Q: The target is a bacterial DUF6734 domain-containing protein.

Target sequence: MPMRAVWSFWSKPFFAFKGRIWREPVHHLLAWGLSLRLARQHYPDTMLVTDEAGADLLVDRLGLSFAQVSTELENLRRADVGWWALGKLYAYSIQDRPFVHIDTDVFLWKALPSRLIQTPVFAQCPEAHALEEACGPRDMEWAFGKHQLVLPAEWEWYRSQPYNGFREENCGILGAQRVDFIRYYAQLALDVAMNPRNLPAWTELPHKSGYNMMIEQFLLAACLDYHRFHPDSPYRGVHARYLFPSWNDAFDPQKAARAGYTHLLGDAKHNVLVTQRLEQRMKSEDPAFYRHCVELDRRSMSA

Starting minibinder: MKFKFLDGISFEEFSKELEDYFRKLYKYFKKNGISDDKYQRYAMIIFSSGMGLIFPDDEEAEKFLKKI

The two are predicted to dock like this:
Amino acid sequence: MPMRAVWSFWSKPFFAFKGRIWREPVHHLLAWGLSLRLARQHYPDTMLVTDEAGADLLVDRLGLSFAQVSTELENLRRADVGWWALGKLYAYSIQDRPFVHIDTDVFLWKALPSRLIQTPVFAQCPEAHALEEACGPRDMEWAFGKHQLVLPAEWEWYRSQPYNGFREENCGILGAQRVDFIRYYAQLALDVAMNPRNLPAWTELPHKSGYNMMIEQFLLAACLDYHRFHPDSPYRGVHARYLFPSWNDAFDPQKAARAGYTHLLGDAKHNVLVTQRLEQRMKSEDPAFYRHCVELDRRSMSA
Amino acid sequence: MKFKFLDGISFEEFSKELEDYFRKLYKYFKKNGISDDKYQRYAMIIFSSGMGLIFPDDEEAEKFLKKI
Repeated sequence: MPMRAVWSFWSKPFFAFKGRIWREPVHHLLAWGLSLRLARQHYPDTMLVTDEAGADLLVDRLGLSFAQVSTELENLRRADVGWWALGKLYAYSIQDRPFVHIDTDVFLWKALPSRLIQTPVFAQCPEAHALEEACGPRDMEWAFGKHQLVLPAEWEWYRSQPYNGFREENCGILGAQRVDFIRYYAQLALDVAMNPRNLPAWTELPHKSGYNMMIEQFLLAACLDYHRFHPDSPYRGVHARYLFPSWNDAFDPQKAARAGYTHLLGDAKHNVLVTQRLEQRMKSEDPAFYRHCVELDRRSMSA
Repeated sequence: MKFKFLDGISFEEFSKELEDYFRKLYKYFKKNGISDDKYQRYAMIIFSSGMGLIFPDDEEAEKFLKKI
């Protein structure tokens, strides 16, 4: 079964934040074009998971071509924009074949290694975090405990281990041959964030936005470890591999270049040097598409 | 060596642009009380991201990195 490349776009948080994830809205459009352009050269079975407004923007107006488009993120129209990771989690939860989800800020200059994509679960890299870091698992554990609410068994088991800190799986890419495992994890994450029984816990936190990595990237690590160490688990054979063995490797310019992998992580999307280079790359690669993005951005700002 | 992608600027001009940028960035971080560790992580992200957008070919990236 060929690998499906998946992108997701839940438009509600993006428009609520007025596109401030990127330095300028045009950079968002350019990143979509570049991310899709590069990955489809290797994985022509492409899928966009979005809502009606996202399909209008990316497909109808921007003109991006995907093999499949889903508007099932309309099911998130009432969800809290503070949980902006829900779009990705939903997209994971509906996959029915081997896939790799690619963030819009990730550029695959080369095909992913064959050994990696044949793995039950694969991601960019593991990330080691200290418990003292802001927006970590202790905050959520305190909030849930205060209201006598229960976090998933996988989370609680992970936190009971003698680990030094905690691990997140960086999901700049997230893929699977074991799609059933990813659906289970994604459904668990969606339940934590959206189940009304958990609403009291969220009132104890200063914001939801800072905790998206807990429901996406930490919970994935917790699920992976939980099932690896429970021999009666239906997922006992599921293991993860990584494109890079560590965060430092993923952002080492020589190692990233050898992997053909660029990830405009976090505040890189606001950085003038990075965004100028994104503009220059697209202007060189596809000047007509570049001009189209600029024109589309101008019209959207006027409206 | 000139880079068509960058409107033909020379290696020397581009290297100086990067050096000046990161020197100014470090001063900004120090002025705002941001730790050296956070600066280093941010700098790695920015440099790696920029390099990827400029040099998708690992041979060209390695040649550039050797010279700086």

A: All structures and effects here come from computation, not experiment.

Q: What happens when the binder takes L to K at position 53 and D to S at 58?

A: Computed binding drops sharply, with no reliable pose. In the baseline, L53 in helix 2 nestles against target F107, R277 and L278, while D58 in helix 3 pairs with target K110. Burying a charge and removing a salt bridge could both hurt.

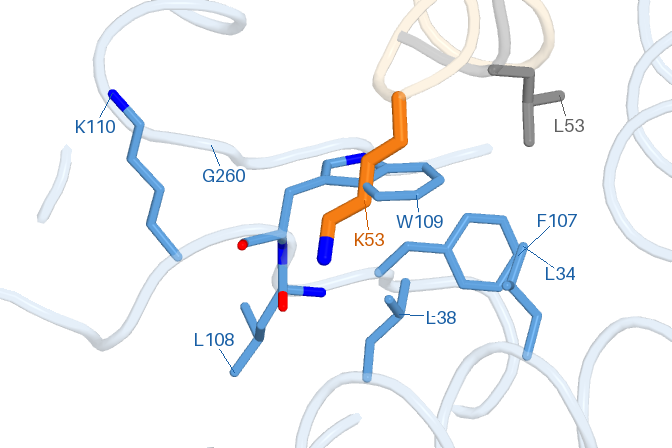
L53K overlaid on the earlier pose near target F107 and W109, with the old side chain gray, the new orange and target residues blue. Here and below, any dashes link polar atoms that lie close in one sampled model; the text follows the consensus of the predictions, so the two can differ.

Q: How about G to A at 50 and D to E at 58?

A: The modelled interaction gets stronger, making this the baseline. In helix 2, G50 only grazed target V274, whereas A50 rests on L273. The longer E58 keeps the salt bridge to target K110 and adds one to R258. Either swap could be responsible.

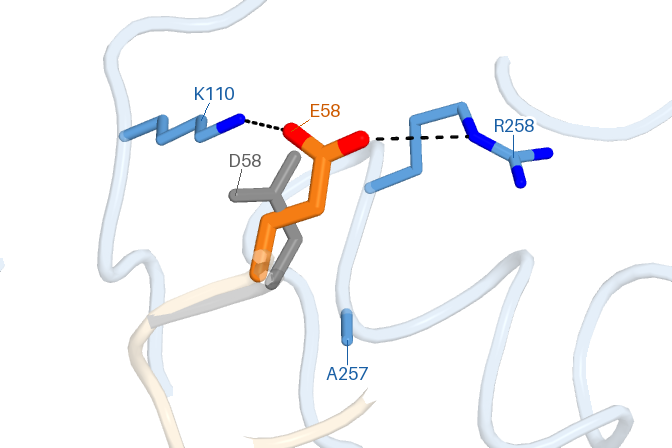
D58E beside target K110, A257 and R258.

Q: And L to V at 6, with M to Q at 44?

A: Computed binding is essentially unchanged, so the baseline stays. Loop residue V6 touches target Q280, where L6 had no steady partner. In helix 2, Q44 keeps methionine's packing on target W247 and F251 and hydrogen-bonds to the backbone of N248 and F251, perhaps offsetting its polarity.

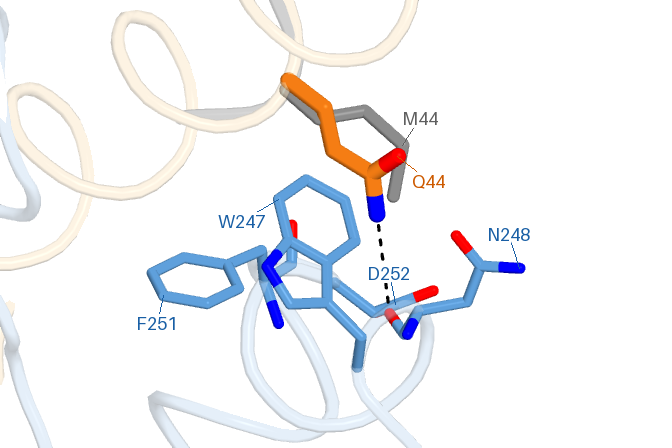
M44Q among target W247, N248 and F251.

Q: What about I to M at 46 and L to Q at 65?

A: The pair is predicted to bind worse. In helix 2, M46 trades isoleucine's contact with target V274 for D267. In helix 3, Q65 keeps target Q254 but loses P253. Both give up nonpolar packing, a plausible cost.

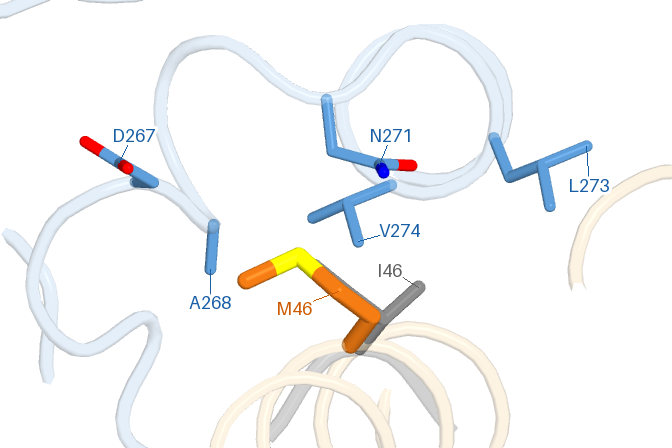
I46M near target D267, A268 and V274.

Q: Suppose F goes to Q at 14, and P to W at 56?

A: The predicted effect is negative. Q14 in helix 1 hydrogen-bonds to target R277, which phenylalanine only brushed. W56 keeps target W109 but loses proline's contact with R281. Proline may suit this loop's shape, or F14 may support the binder's fold.

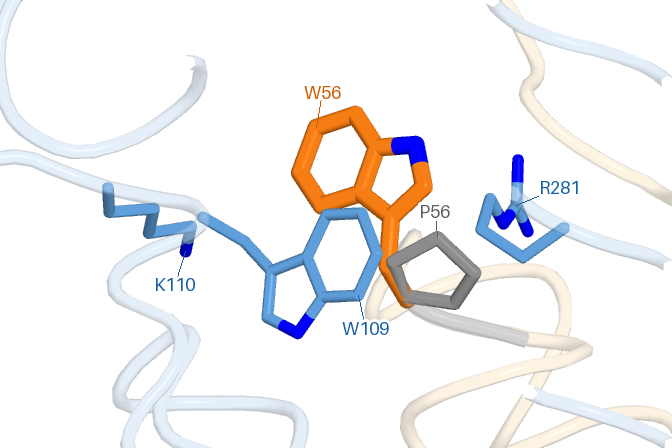
P56W beside target W109 and R281.

Q: What of S to H at 48 and S to F at 49?

A: These are predicted to destabilize the complex severely, leaving no trustworthy pose. In helix 2, S48 sat against target F251, while S49 touched V274 and hydrogen-bonded to the H263 backbone. Rings probably crowd this space, and phenylalanine's side chain cannot make that bond.

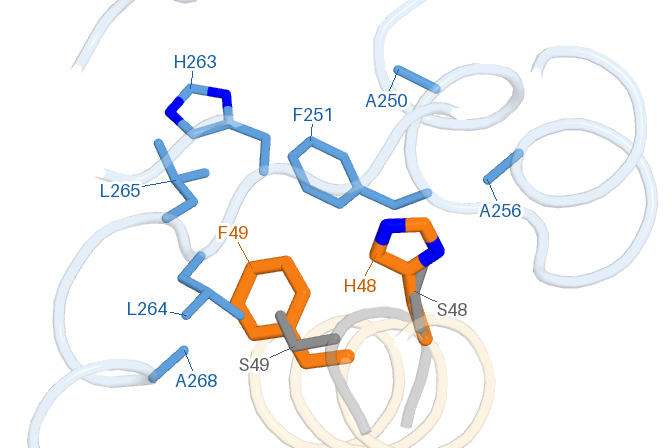
S48H and S49F near target F251, H263 and L265.

Q: And D to E at 7, with R to K at 41?

A: The predicted effect is neutral, and neither is kept. Loop residue E7 loses aspartate's contact with target Q280. K41 in helix 2 lies against target W247 as arginine did, so either long, positive side chain seems acceptable.

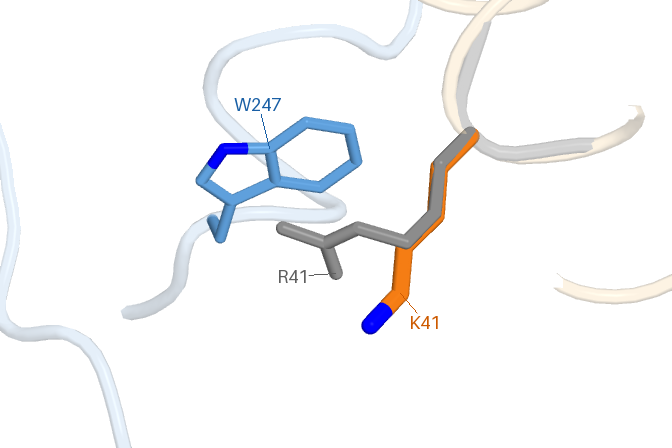
R41K against target W247.

Q: What comes of Y to K at 42 and L to Q at 53?

A: Computed binding goes far down, and the binder's placement becomes uncertain. Y42 in helix 2 had touched target D267 and hydrogen-bonded to N271. As in the first step, L53 turns polar beside target F107 and L278, suggesting a need for hydrophobicity, though neither step isolates it.

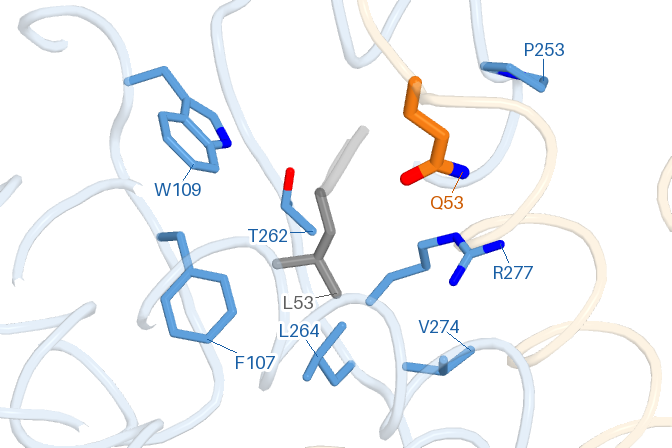
L53Q superimposed on the earlier pose near target F107, V274 and R277.

Q: How do S to T at 48 and F to L at 55 fare?

A: They are predicted to stabilize the complex, and both join the baseline. T48 keeps serine's contact with target F251, hydrogen-bonds to its backbone and also reaches P253, plausibly through threonine's extra methyl. Loop position 55 goes from skimming target A257 to skimming R281. Contacts point toward T48, but L55 may contribute.

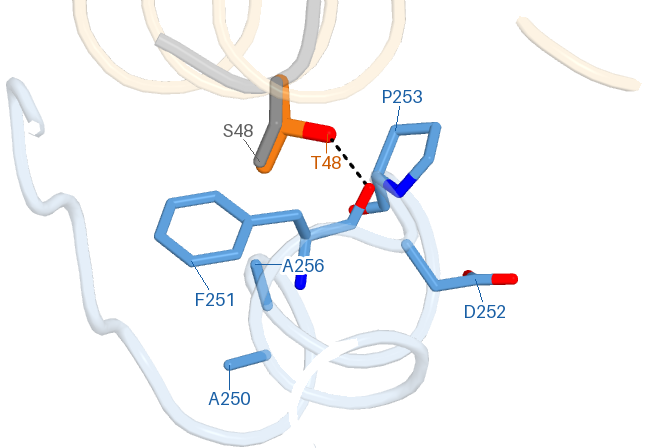
T48, replacing serine, beside target F251 and P253.

Q: What about L to V at 6, now with E to L at 62?

A: The modelled interaction gets weaker. V6 touches target Q280 and R281, as leucine does in this baseline. In helix 3, L62 largely loses glutamate's contact with polar target Q254. Since V6 appeared in a neutral step, L62 is the likelier cause, though the baseline has changed.

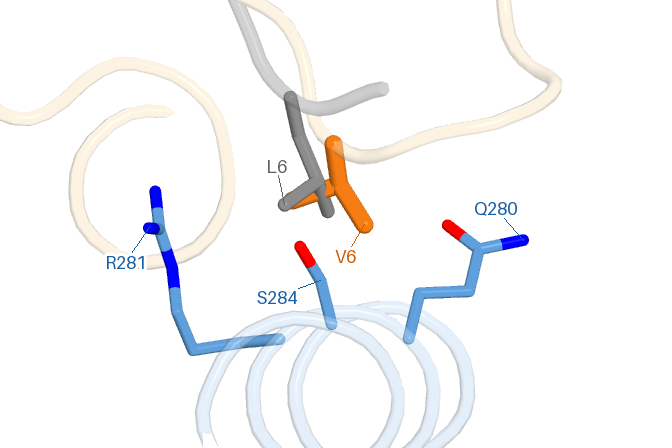
L6V near target Q280 and R281.

Q: And Y to N at 21, with M to Q at 44?

A: This variant is predicted to bind much worse. Y21 in helix 1 hydrogen-bonded to target N271 and leaned on L273; the shorter asparagine hardly reaches either. Q44 keeps target W247 and bonds to N248 but loses F251. Its earlier neutral showing casts more suspicion on N21.

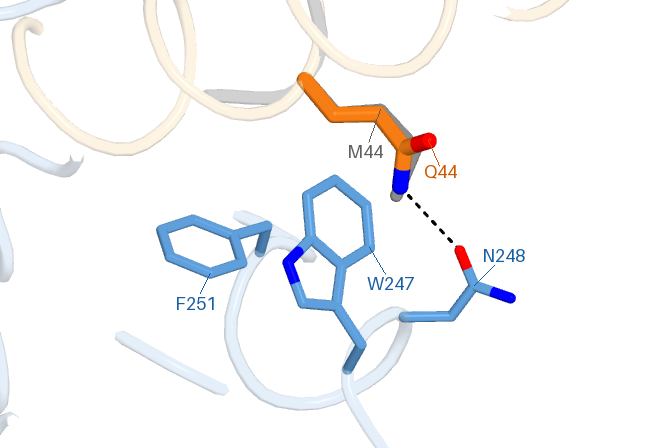
M44Q with target W247, N248 and F251.

Q: What follows from L to K at 18 and A to D at 61?

A: Computed binding falls steeply. K18 in helix 1 packs on target L273, which leucine only grazed, but brings positive charge near R277, probably causing repulsion. D61 in helix 3 loses alanine's faint contact with target A257. Both new charges might also disturb the binder's fold.

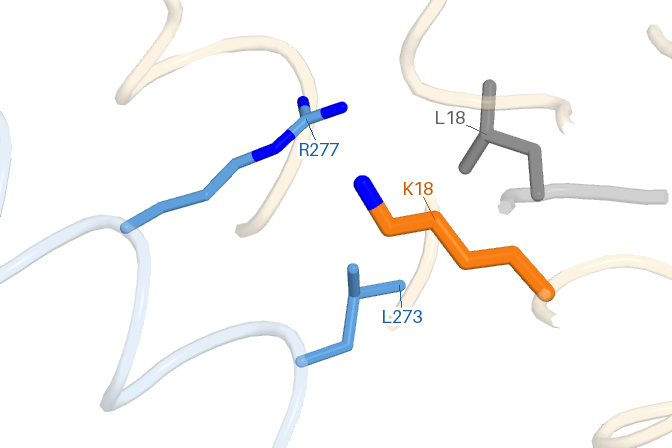
L18K near target L273 and R277.

Q: How about L to Y at 18 and T to A at 48?

A: The predicted effect is strongly negative. A48 still touches target F251 but loses threonine's hydrogen bond and P253 contact. Y18 packs on target L273, while binder A50 loses that contact. Lysine and tyrosine may both fit poorly where L18 sits, but their share is unresolved.

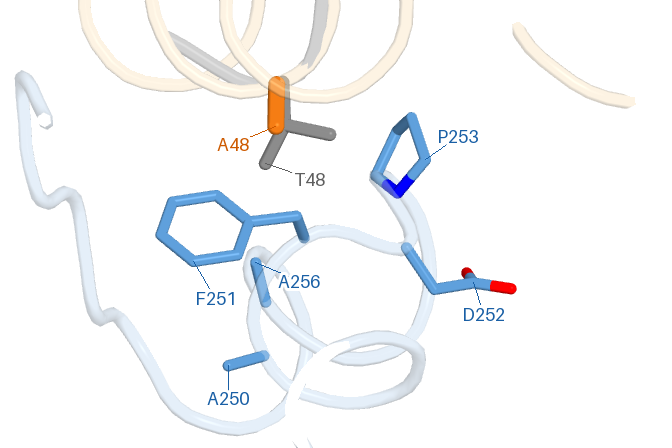
T48A beside target F251 and P253.

Q: And Y to W at 21, with M to R at 44?

A: The modelled interaction gets much weaker. W21 touches target N271 and L273 but, like asparagine, loses tyrosine's hydrogen bond. R44 keeps methionine's partners and bonds to the backbone of target N248 and F251, yet puts charge beside aromatic rings. The contacts don't fully explain so large a drop.

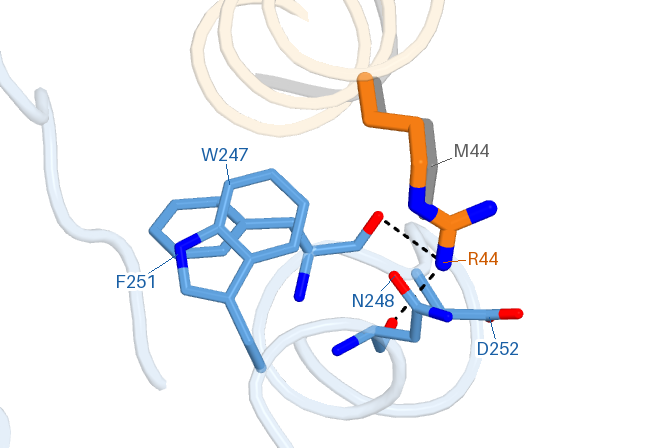
M44R among target W247, N248 and F251.

Q: Which design comes out best?

A: The one carrying G to A at 50, D to E at 58, S to T at 48 and F to L at 55. It is predicted to bind far better than the start, with a confidently modelled interface.

Its sequence: MKFKFLDGISFEEFSKELEDYFRKLYKYFKKNGISDDKYQRYAMIIFTSAMGLILPDEEEAEKFLKKI

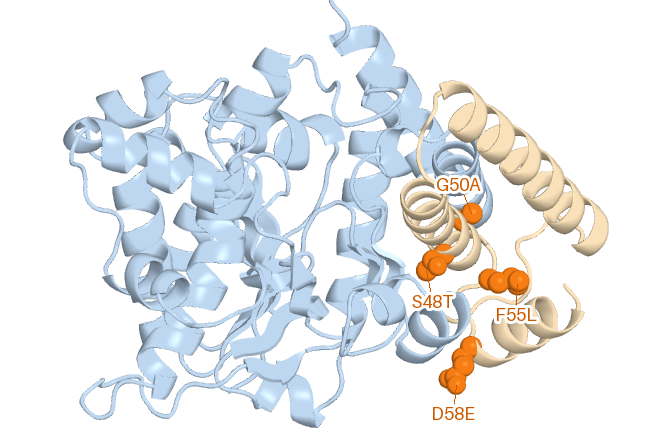
The final complex, with the target pale blue, the binder pale orange and changed side chains as orange spheres.

Q: What does this target want from a binder?

A: The predictions favor a closely fitted, largely hydrophobic helix 2: binder M44 and I45 on target W247 and F251, I46 on V274, and L53 on F107 and L278. Small side chains suit positions 48 to 50, with threonine and serine bonding to the target backbone and alanine touching L273.

Around this, they favor binder Y21 and Y42 hydrogen-bonding to target N271, acidic E17 facing R277, and E58 bridging K110 and R258. Binder P56 rests on target W109, and L65 on P253.

Because swaps come in pairs, individual preferences remain inferences. The predictions argue against rings at 48 and 49, polar side chains at 53, positive charge at 18 near target R277, and losing tyrosine at 21.